# Minibinder design against a Leptospirillum DsrE family protein

The target is a DsrE family protein from Leptospirillum.

Target sequence: MACTTFSCGRAEHEPKKLVPRVLFMKTGILLSTHPEKGDARLVRSLVEEALKREDKVYLYLLDDATLYLRESWPNDLVDRGVHVYSCAYGAQNRKIYDSGKTTFCGLVVLTQLMEGCDRFVSFN

Starting binder: DEEDFIQKMLSKEYSPEESIEILEKMAKEDKEFREELGDYVEEYKEAVKNGDFYEGEKILADIALDL

Folding the sequences together gives this model.
């Protein structure tokens, strides 16, 4: 992995991964709690800090957090360049059929985020 | 842009065949990424051929993380 404080030479090895055009840190966030628990405020603050660092930011909405798809802020995050994923199954069970600007997907995406992000934080 | 295409593939807005066409085009248009993306594209095509849609989704997610 390249150092976090400067760009390292990617030409040194032949990884299976794509060589990124700009080296940046990846911050992943899992939000799975019901909106009544109020974790969205903390998540949005964490996203703001990560965006200030110029991280690539990934947010996965799981279980009761798919109810946040009824609110505008997940779409606002997508407009700001955050990659927002929503559990299709969780949303469907809660009668939410419109992902807005977020991406409906399965749990495989979550597992890959957990494996591939440099920082991963969950709200359970 | 490239990330937008991958997100639409993950959300099933494209058929697997459409996704392959788009991935192959992306791999041809960027010489710096061609070899690495080409490897992902070939793995994705094999997963689709075998009907291994779990593996296919895994590969698309890996591409999205690497872009």
């Amino acid at each position: 992995m390249a150092c976090t404080t400067f760009s390292c030479g990617r030409a040194e090895h032949e990884p299976k991964k794509l060589v990124p055009r700009v080296l940046f840190m990846k911050t992943g966030i899992l939000l799975s709690t019901h909106p009544e628990k109020g974790d969205a405020r903390l998540v949005r603050s964490l996203v703001e800090e990560a965006l200030k660092r110029e991280d690539k930011v990934y947010l996965y909405l799981l279980d009761d957090a798919t109810l946040y798809l009824r609110e505008s802020w997940p779409n606002d995050l997508v407009d700001r360049g955050v990659h927002v994923y929503s559990c299709a199954y969780g949303a469907q069970n809660r009668k939410i059929y419109d992902s807005g600007k977020t991406t409906f997907c399965g749990l495989v995406v979550l597992t890959q985020l957990m494996e591939g992000c440099d920082r991963f934080v969950s709200f359970n | 842009d490239e990330e937008d295409f991958i997100q639409k593939m993950l959300s099933k807005e494209y058929s697997p065949e459409e996704s392959i066409e788009i991935l192959e085009k992306m791999a041809k248009e960027d010489k710096e990424f061609r070899e690495e993306l080409g490897d992902y594209v070939e793995e994705y095509k094999e997963a689709v051929k075998n009907g291994d849609f779990y593996e296919g989704e895994k590969i698309l997610a890996d591409i999205a993380l690497d872009l």

All structures and outcomes here are computed predictions, not measurements.

## Trial 1: D4Y+E36R

The binder's D4, in the N-terminal loop, has no lasting target contact, and E36 in helix 3 only grazes the target's K17 and V19. With both substitutions, predicted affinity rises, and the variant becomes the incumbent. The binder shifts, but neither new side chain holds a contact, leaving the gain unexplained.

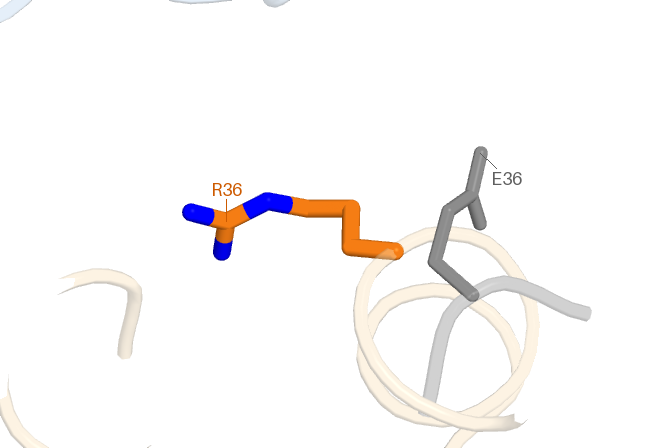
E36R, with no target residue near enough to draw; close-ups show old side chains in gray, new ones in orange and target residues in blue. In every panel, a dashed line is a polar contact in that particular model; the text counts only contacts that most of the models share.

## Trial 2: D39E+A61I

D39 in helix 3 makes no regular contact, while A61 in helix 4 rests against the target's V109 and Q112. Computed binding goes down sharply, and no reliable pose emerges. Isoleucine may be too bulky for alanine's place, though D39E could contribute.

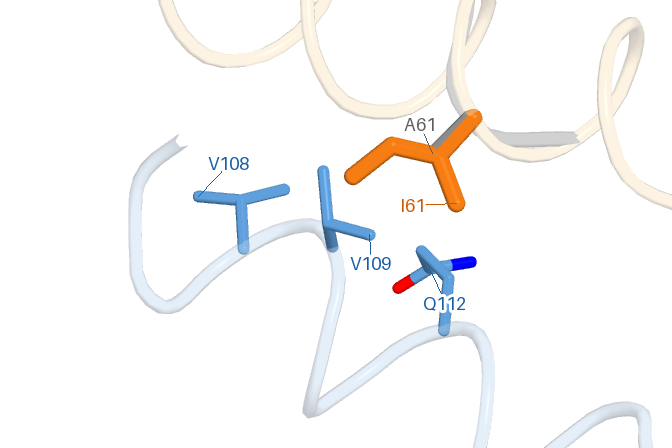
A61I beside the target's V108, V109 and Q112.

## Trial 3: E3F+L10F

The loop residue E3 lies against the target's H83, and L10 in helix 1 brushes the target's Y85, T103, F104, C105 and V109. The variant is a much poorer predicted binder, with an uncertain placement. An aromatic ring might crowd either site.

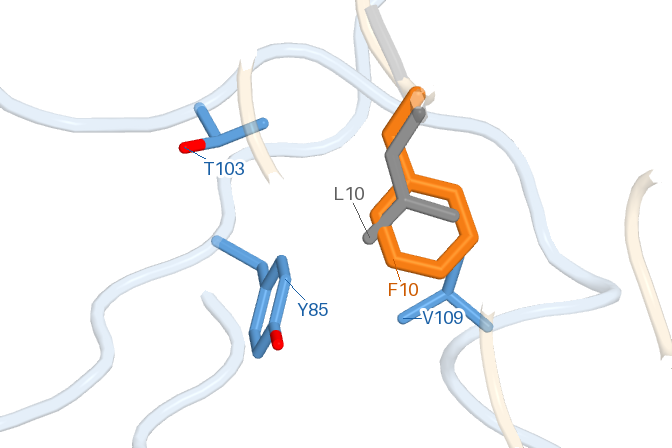
L10F near the target's Y85, T103 and V109.

## Trial 4: L65K

L65 in helix 4 nestles against the target's Y58, Q112 and L113, while its backbone hydrogen-bonds to the target's K26 and Y58. Predicted affinity falls steeply, and the binder cannot be placed reliably. Lysine probably brings an unwelcome charge into a largely hydrophobic patch.

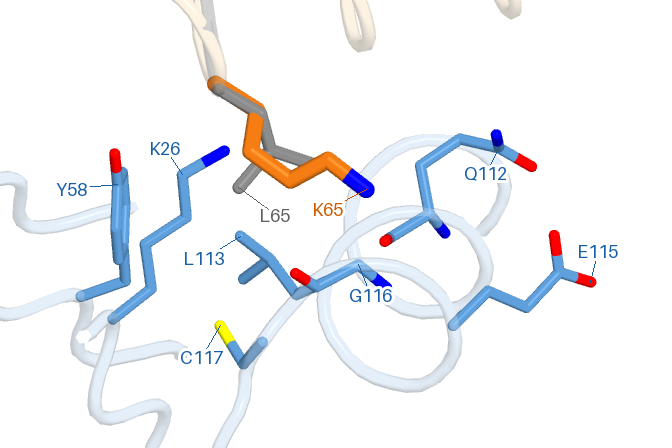
L65K among the target's K26, Y58, Q112 and L113.

## Trial 5: L65Q

The same leucine, lying on the target's Y58, Q112 and L113, becomes glutamine. This variant is predicted to bind far more weakly and has no dependable pose. Since a neutral polar residue also fares badly, the site seems to need hydrophobic packing.

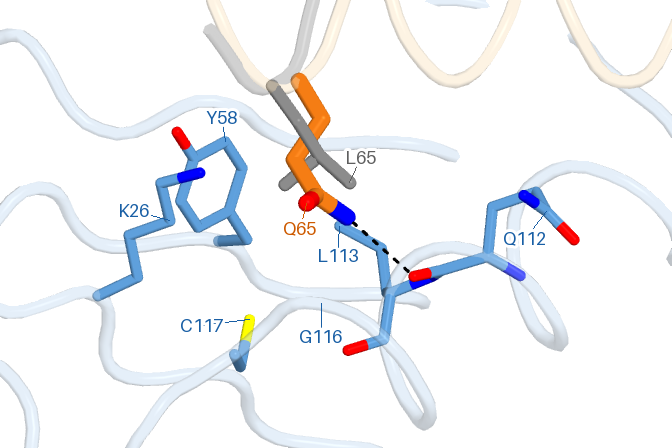
L65Q with the target's K26, Y58, Q112 and L113.

## Trial 6: E43Q+E57V

E43 in helix 3 has no persistent contact, and E57 in helix 4 leans on the target's V108. Computed binding drops a long way, leaving the pose in doubt. Valine is shorter and less suited to a helix, but its effect cannot be separated from that of E43Q.

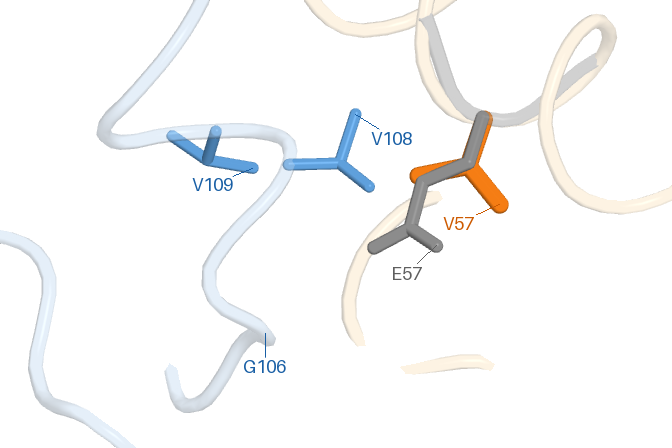
E57V near the target's G106, V108 and V109.

## Trial 7: L10I

L10, in light contact with the target's Y85, T103–C105 and V109, is exchanged for its isomer. The result is a much better predicted binder and the new incumbent. I10 sits against the target's Y85 and T103, while the binder's Q7 gains hydrogen bonds to both and packing with Y85. Branching nearer the backbone may seat helix 1 more snugly on these strands.

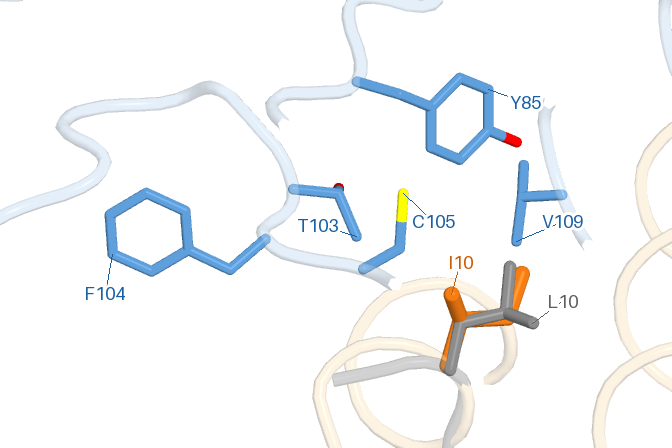
L10I beside the target's Y85, T103, F104, C105 and V109.

## Trial 8: I10M+Y40D+Y54L+A64D

I10 rests on the target's Y85 and T103, and Y40 in helix 3 has no lasting contact. In helix 4, Y54 covers the target's V108, and A64 skims the target's Y58 and Y85. Predicted affinity falls heavily.

Of I10's partners, M10 keeps only Y85. L54 hardly reaches V108, D40 stays unengaged, and the binder's Q7 loses its contacts with Y85 and T103. D64 hydrogen-bonds to the target's H83 and Y85, and E3 forms a salt bridge with the target's K56. These gains apparently cannot offset the losses, though no single substitution can be blamed.

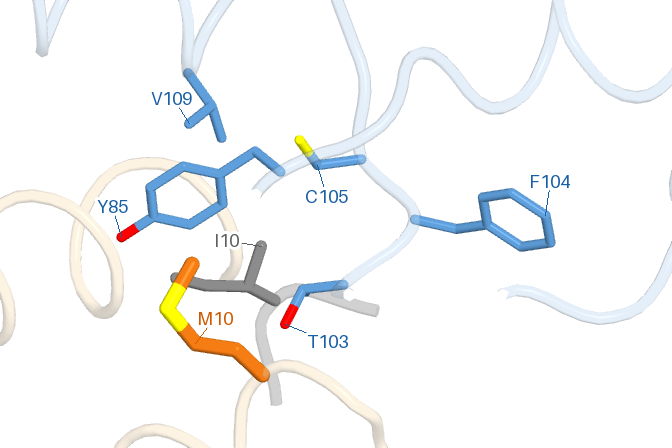
I10M near the target's Y85, T103 and V109.

## Trial 9: E57I+D62Y

In helix 4, E57 hydrogen-bonds to the backbone of the target's G106 and lies along V108 and V109, while D62 hydrogen-bonds to the target's Q112. The variant is predicted to bind much more weakly. It adopts a different pose, with I57 on the target's L42 and Y62 on the target's L46 and E49. Removing both carboxylates may undo the hydrogen bonds that position helix 4.

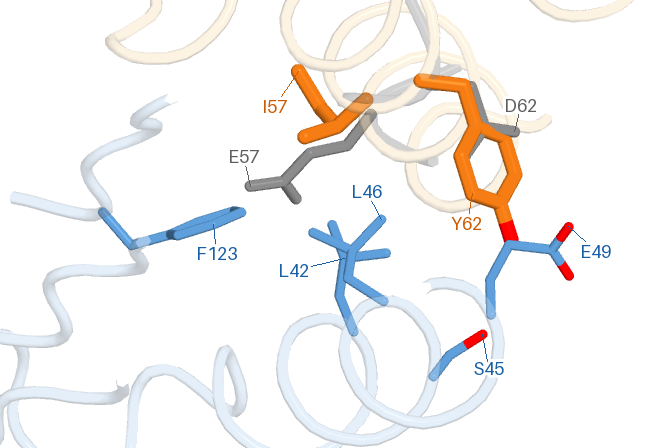
E57I+D62Y with the target's L42, S45, L46, E49 and F123.

## Trial 10: K58M

The binder's K58, in helix 4, lies across the target's V108 and Q112. With methionine there, computed binding goes down greatly. M58 touches the same residues, but the binder's E57 loses its hydrogen bond to the target's G106. Lysine's charge may help hold the local arrangement, although the contacts only partly explain the loss.

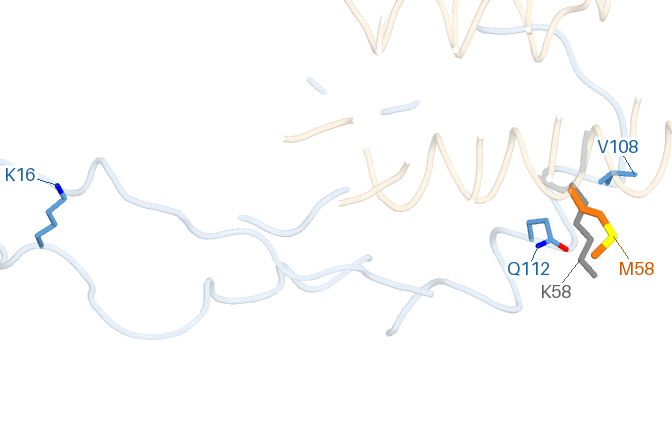
K58M near the target's K16, V108 and Q112.

## Trial 11: E3P

E3 both touches and hydrogen-bonds to the target's H83. The proline variant is a poorer predicted binder. P3 holds no contact, and the binder's Q7 gives up its packing with the target's Y85 and trades its T103 hydrogen bond for simple contact. In this incumbent, glutamate probably helps anchor the start of helix 1.

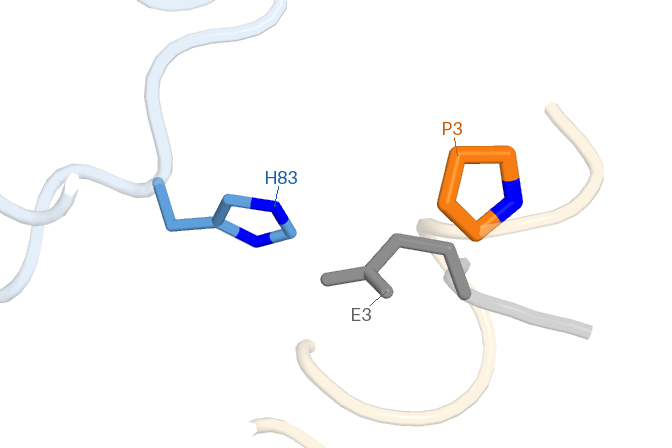
E3P beside the target's H83.

## Trial 12: A27L

A27 in helix 2 has no regular contact with the target. Predicted affinity is essentially unchanged, so the incumbent stays. L27 is also unengaged, which likely explains the indifference, although the pose shifts and I10 loses its packing with the target's Y85.

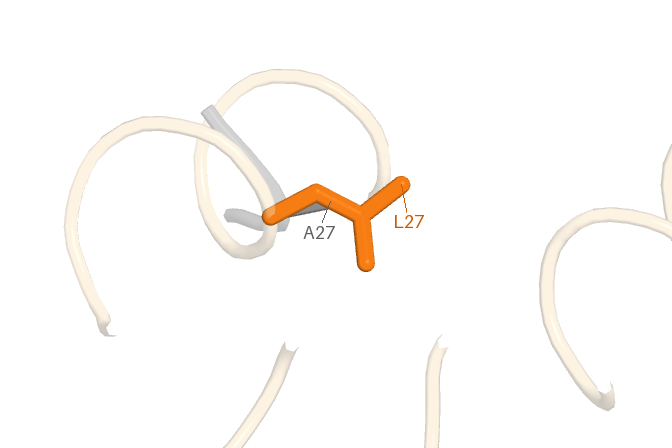
A27L, with no target residue in drawing range.

## Trial 13: D62T

D62 in helix 4 hydrogen-bonds to the target's Q112. Threonine here makes a far poorer predicted binder. The binder settles in another pose, where T62 has no stable partner. Both replacements tried at this position accompany a changed pose, suggesting that aspartate helps orient the helix.

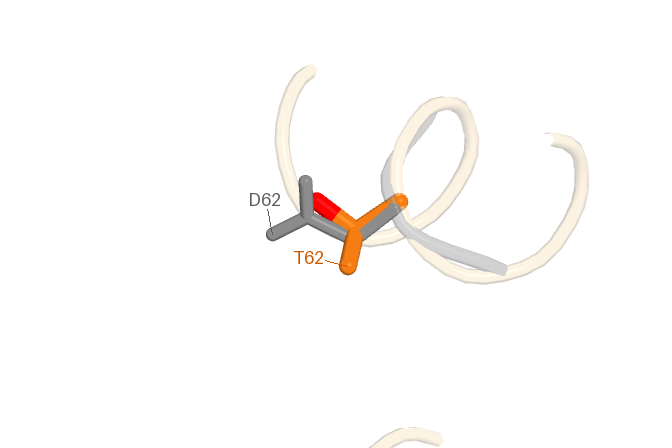
D62T, with no target residue close enough to show.

## Trial 14: E3P+Q7D+I22K+A64L

E3 hydrogen-bonds to the target's H83, and Q7 in helix 1 to the target's Y85 and T103. I22 in helix 2 has no lasting contact, and A64 grazes the target's Y58 and Y85. The combination is predicted to bind more tightly and takes over as the incumbent.

In a shifted pose, D7 hydrogen-bonds to the target's H83 and Y85, and L64 lies against the target's Y58. The binder's Y4 now rests on the target's V78 and hydrogen-bonds to the backbone of V78 and G81. P3 only brushes H83, and K22 stays unengaged. I10 loses its packing with Y85, and D66 its salt bridge to the target's K26. D7 may take over E3's role at H83, making proline tolerable, but no substitution can claim the gain alone.

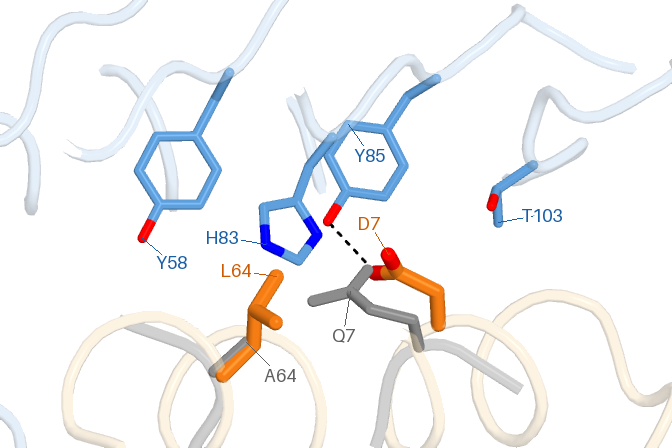
Q7D+A64L with the target's Y58, H83, Y85 and T103.

## Trial 15: S11H

S11 in helix 1 lightly touches the target's T103 and F104. Predicted affinity falls sharply, and no trustworthy pose remains. Histidine's ring is probably too large for the space beside this strand.

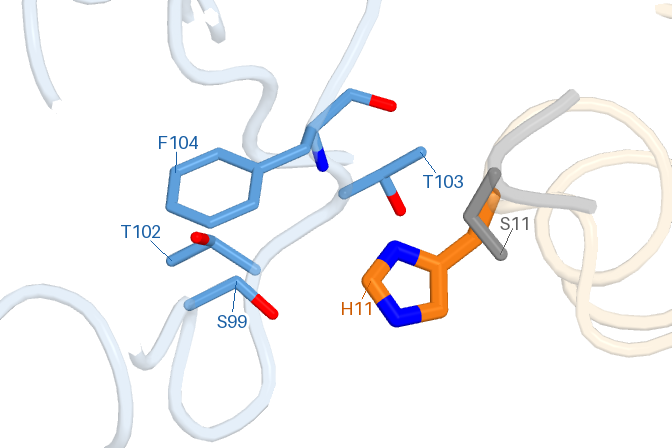
S11H near the target's S99, T102, T103 and F104.

## Trial 16: F5L

F5 in helix 1 makes no sustained target contact. Computed binding goes up, and the incumbent now carries F5L. L5 is equally unengaged, but the neighbouring Y4 gains a hydrogen bond to the backbone of the target's V82. The smaller side chain may let the N-terminus settle more favorably.

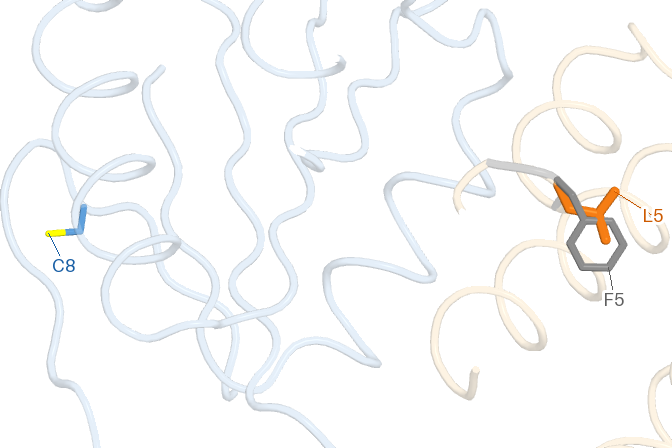
F5L with the target's C8.

## Trial 17: I10Q

I10 sits against the target's T103. With glutamine in its place, the design is predicted to bind far more weakly, and its placement becomes unreliable. A polar amide probably cannot reproduce isoleucine's compact hydrophobic fit.

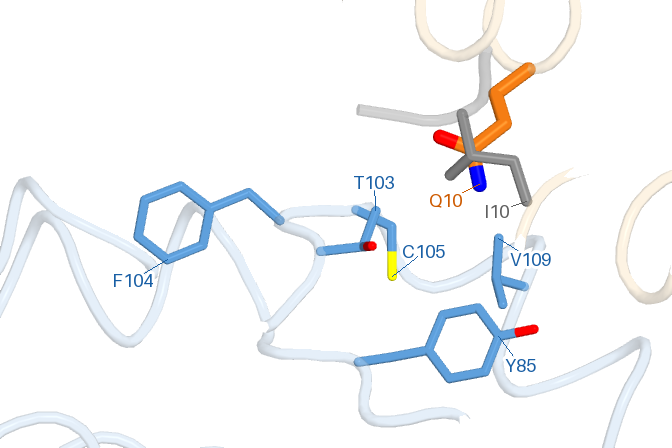
I10Q near the target's Y85, T103, F104, C105 and V109.

## Final design and target preferences

The best design comes from trial 16 and carries E3P+D4Y+F5L+Q7D+L10I+I22K+E36R+A64L. It is a far better predicted binder than the start, with a confidently modelled interface.

Final binder: DEPYLIDKMISKEYSPEESIEKLEKMAKEDKEFRERLGDYVEEYKEAVKNGDFYEGEKILADILLDL

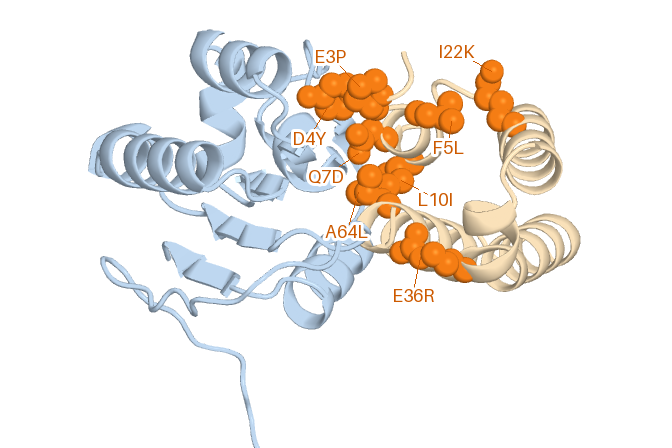
The final complex, with the target in pale blue, the binder in pale orange and side chains that differ from the start as orange spheres.

The predictions favor a binder that grips the target with both helix 4 and its N-terminal region. In helix 4, single substitutions support hydrophobic leucine at 65, against the target's Y58, Q112 and L113, along with lysine at 58 and aspartate at 62, both meeting the target's Q112. Evidence is less direct for tyrosine at 54 on the target's V108, glutamate at 57 reaching the G106 backbone, small alanine at 61 against V109, and leucine at 64 on Y58 and Y85. The binder's D66 again pairs with the target's K26 in the final model.

Near the N-terminus, the predictions favor compact, branched isoleucine at 10 against the target's T103, small serine at 11, and leucine over phenylalanine at 5. Aspartate at 7 hydrogen-bonds to the target's H83 and Y85, and tyrosine at 4 to the backbone of V78, G81 and V82, though neither was tested alone.

The predictions argue against polar side chains at binder positions 10 and 65, a bulky ring at 11, removing the charged residues at 58 and 62, and proline at 3 unless other changes compensate.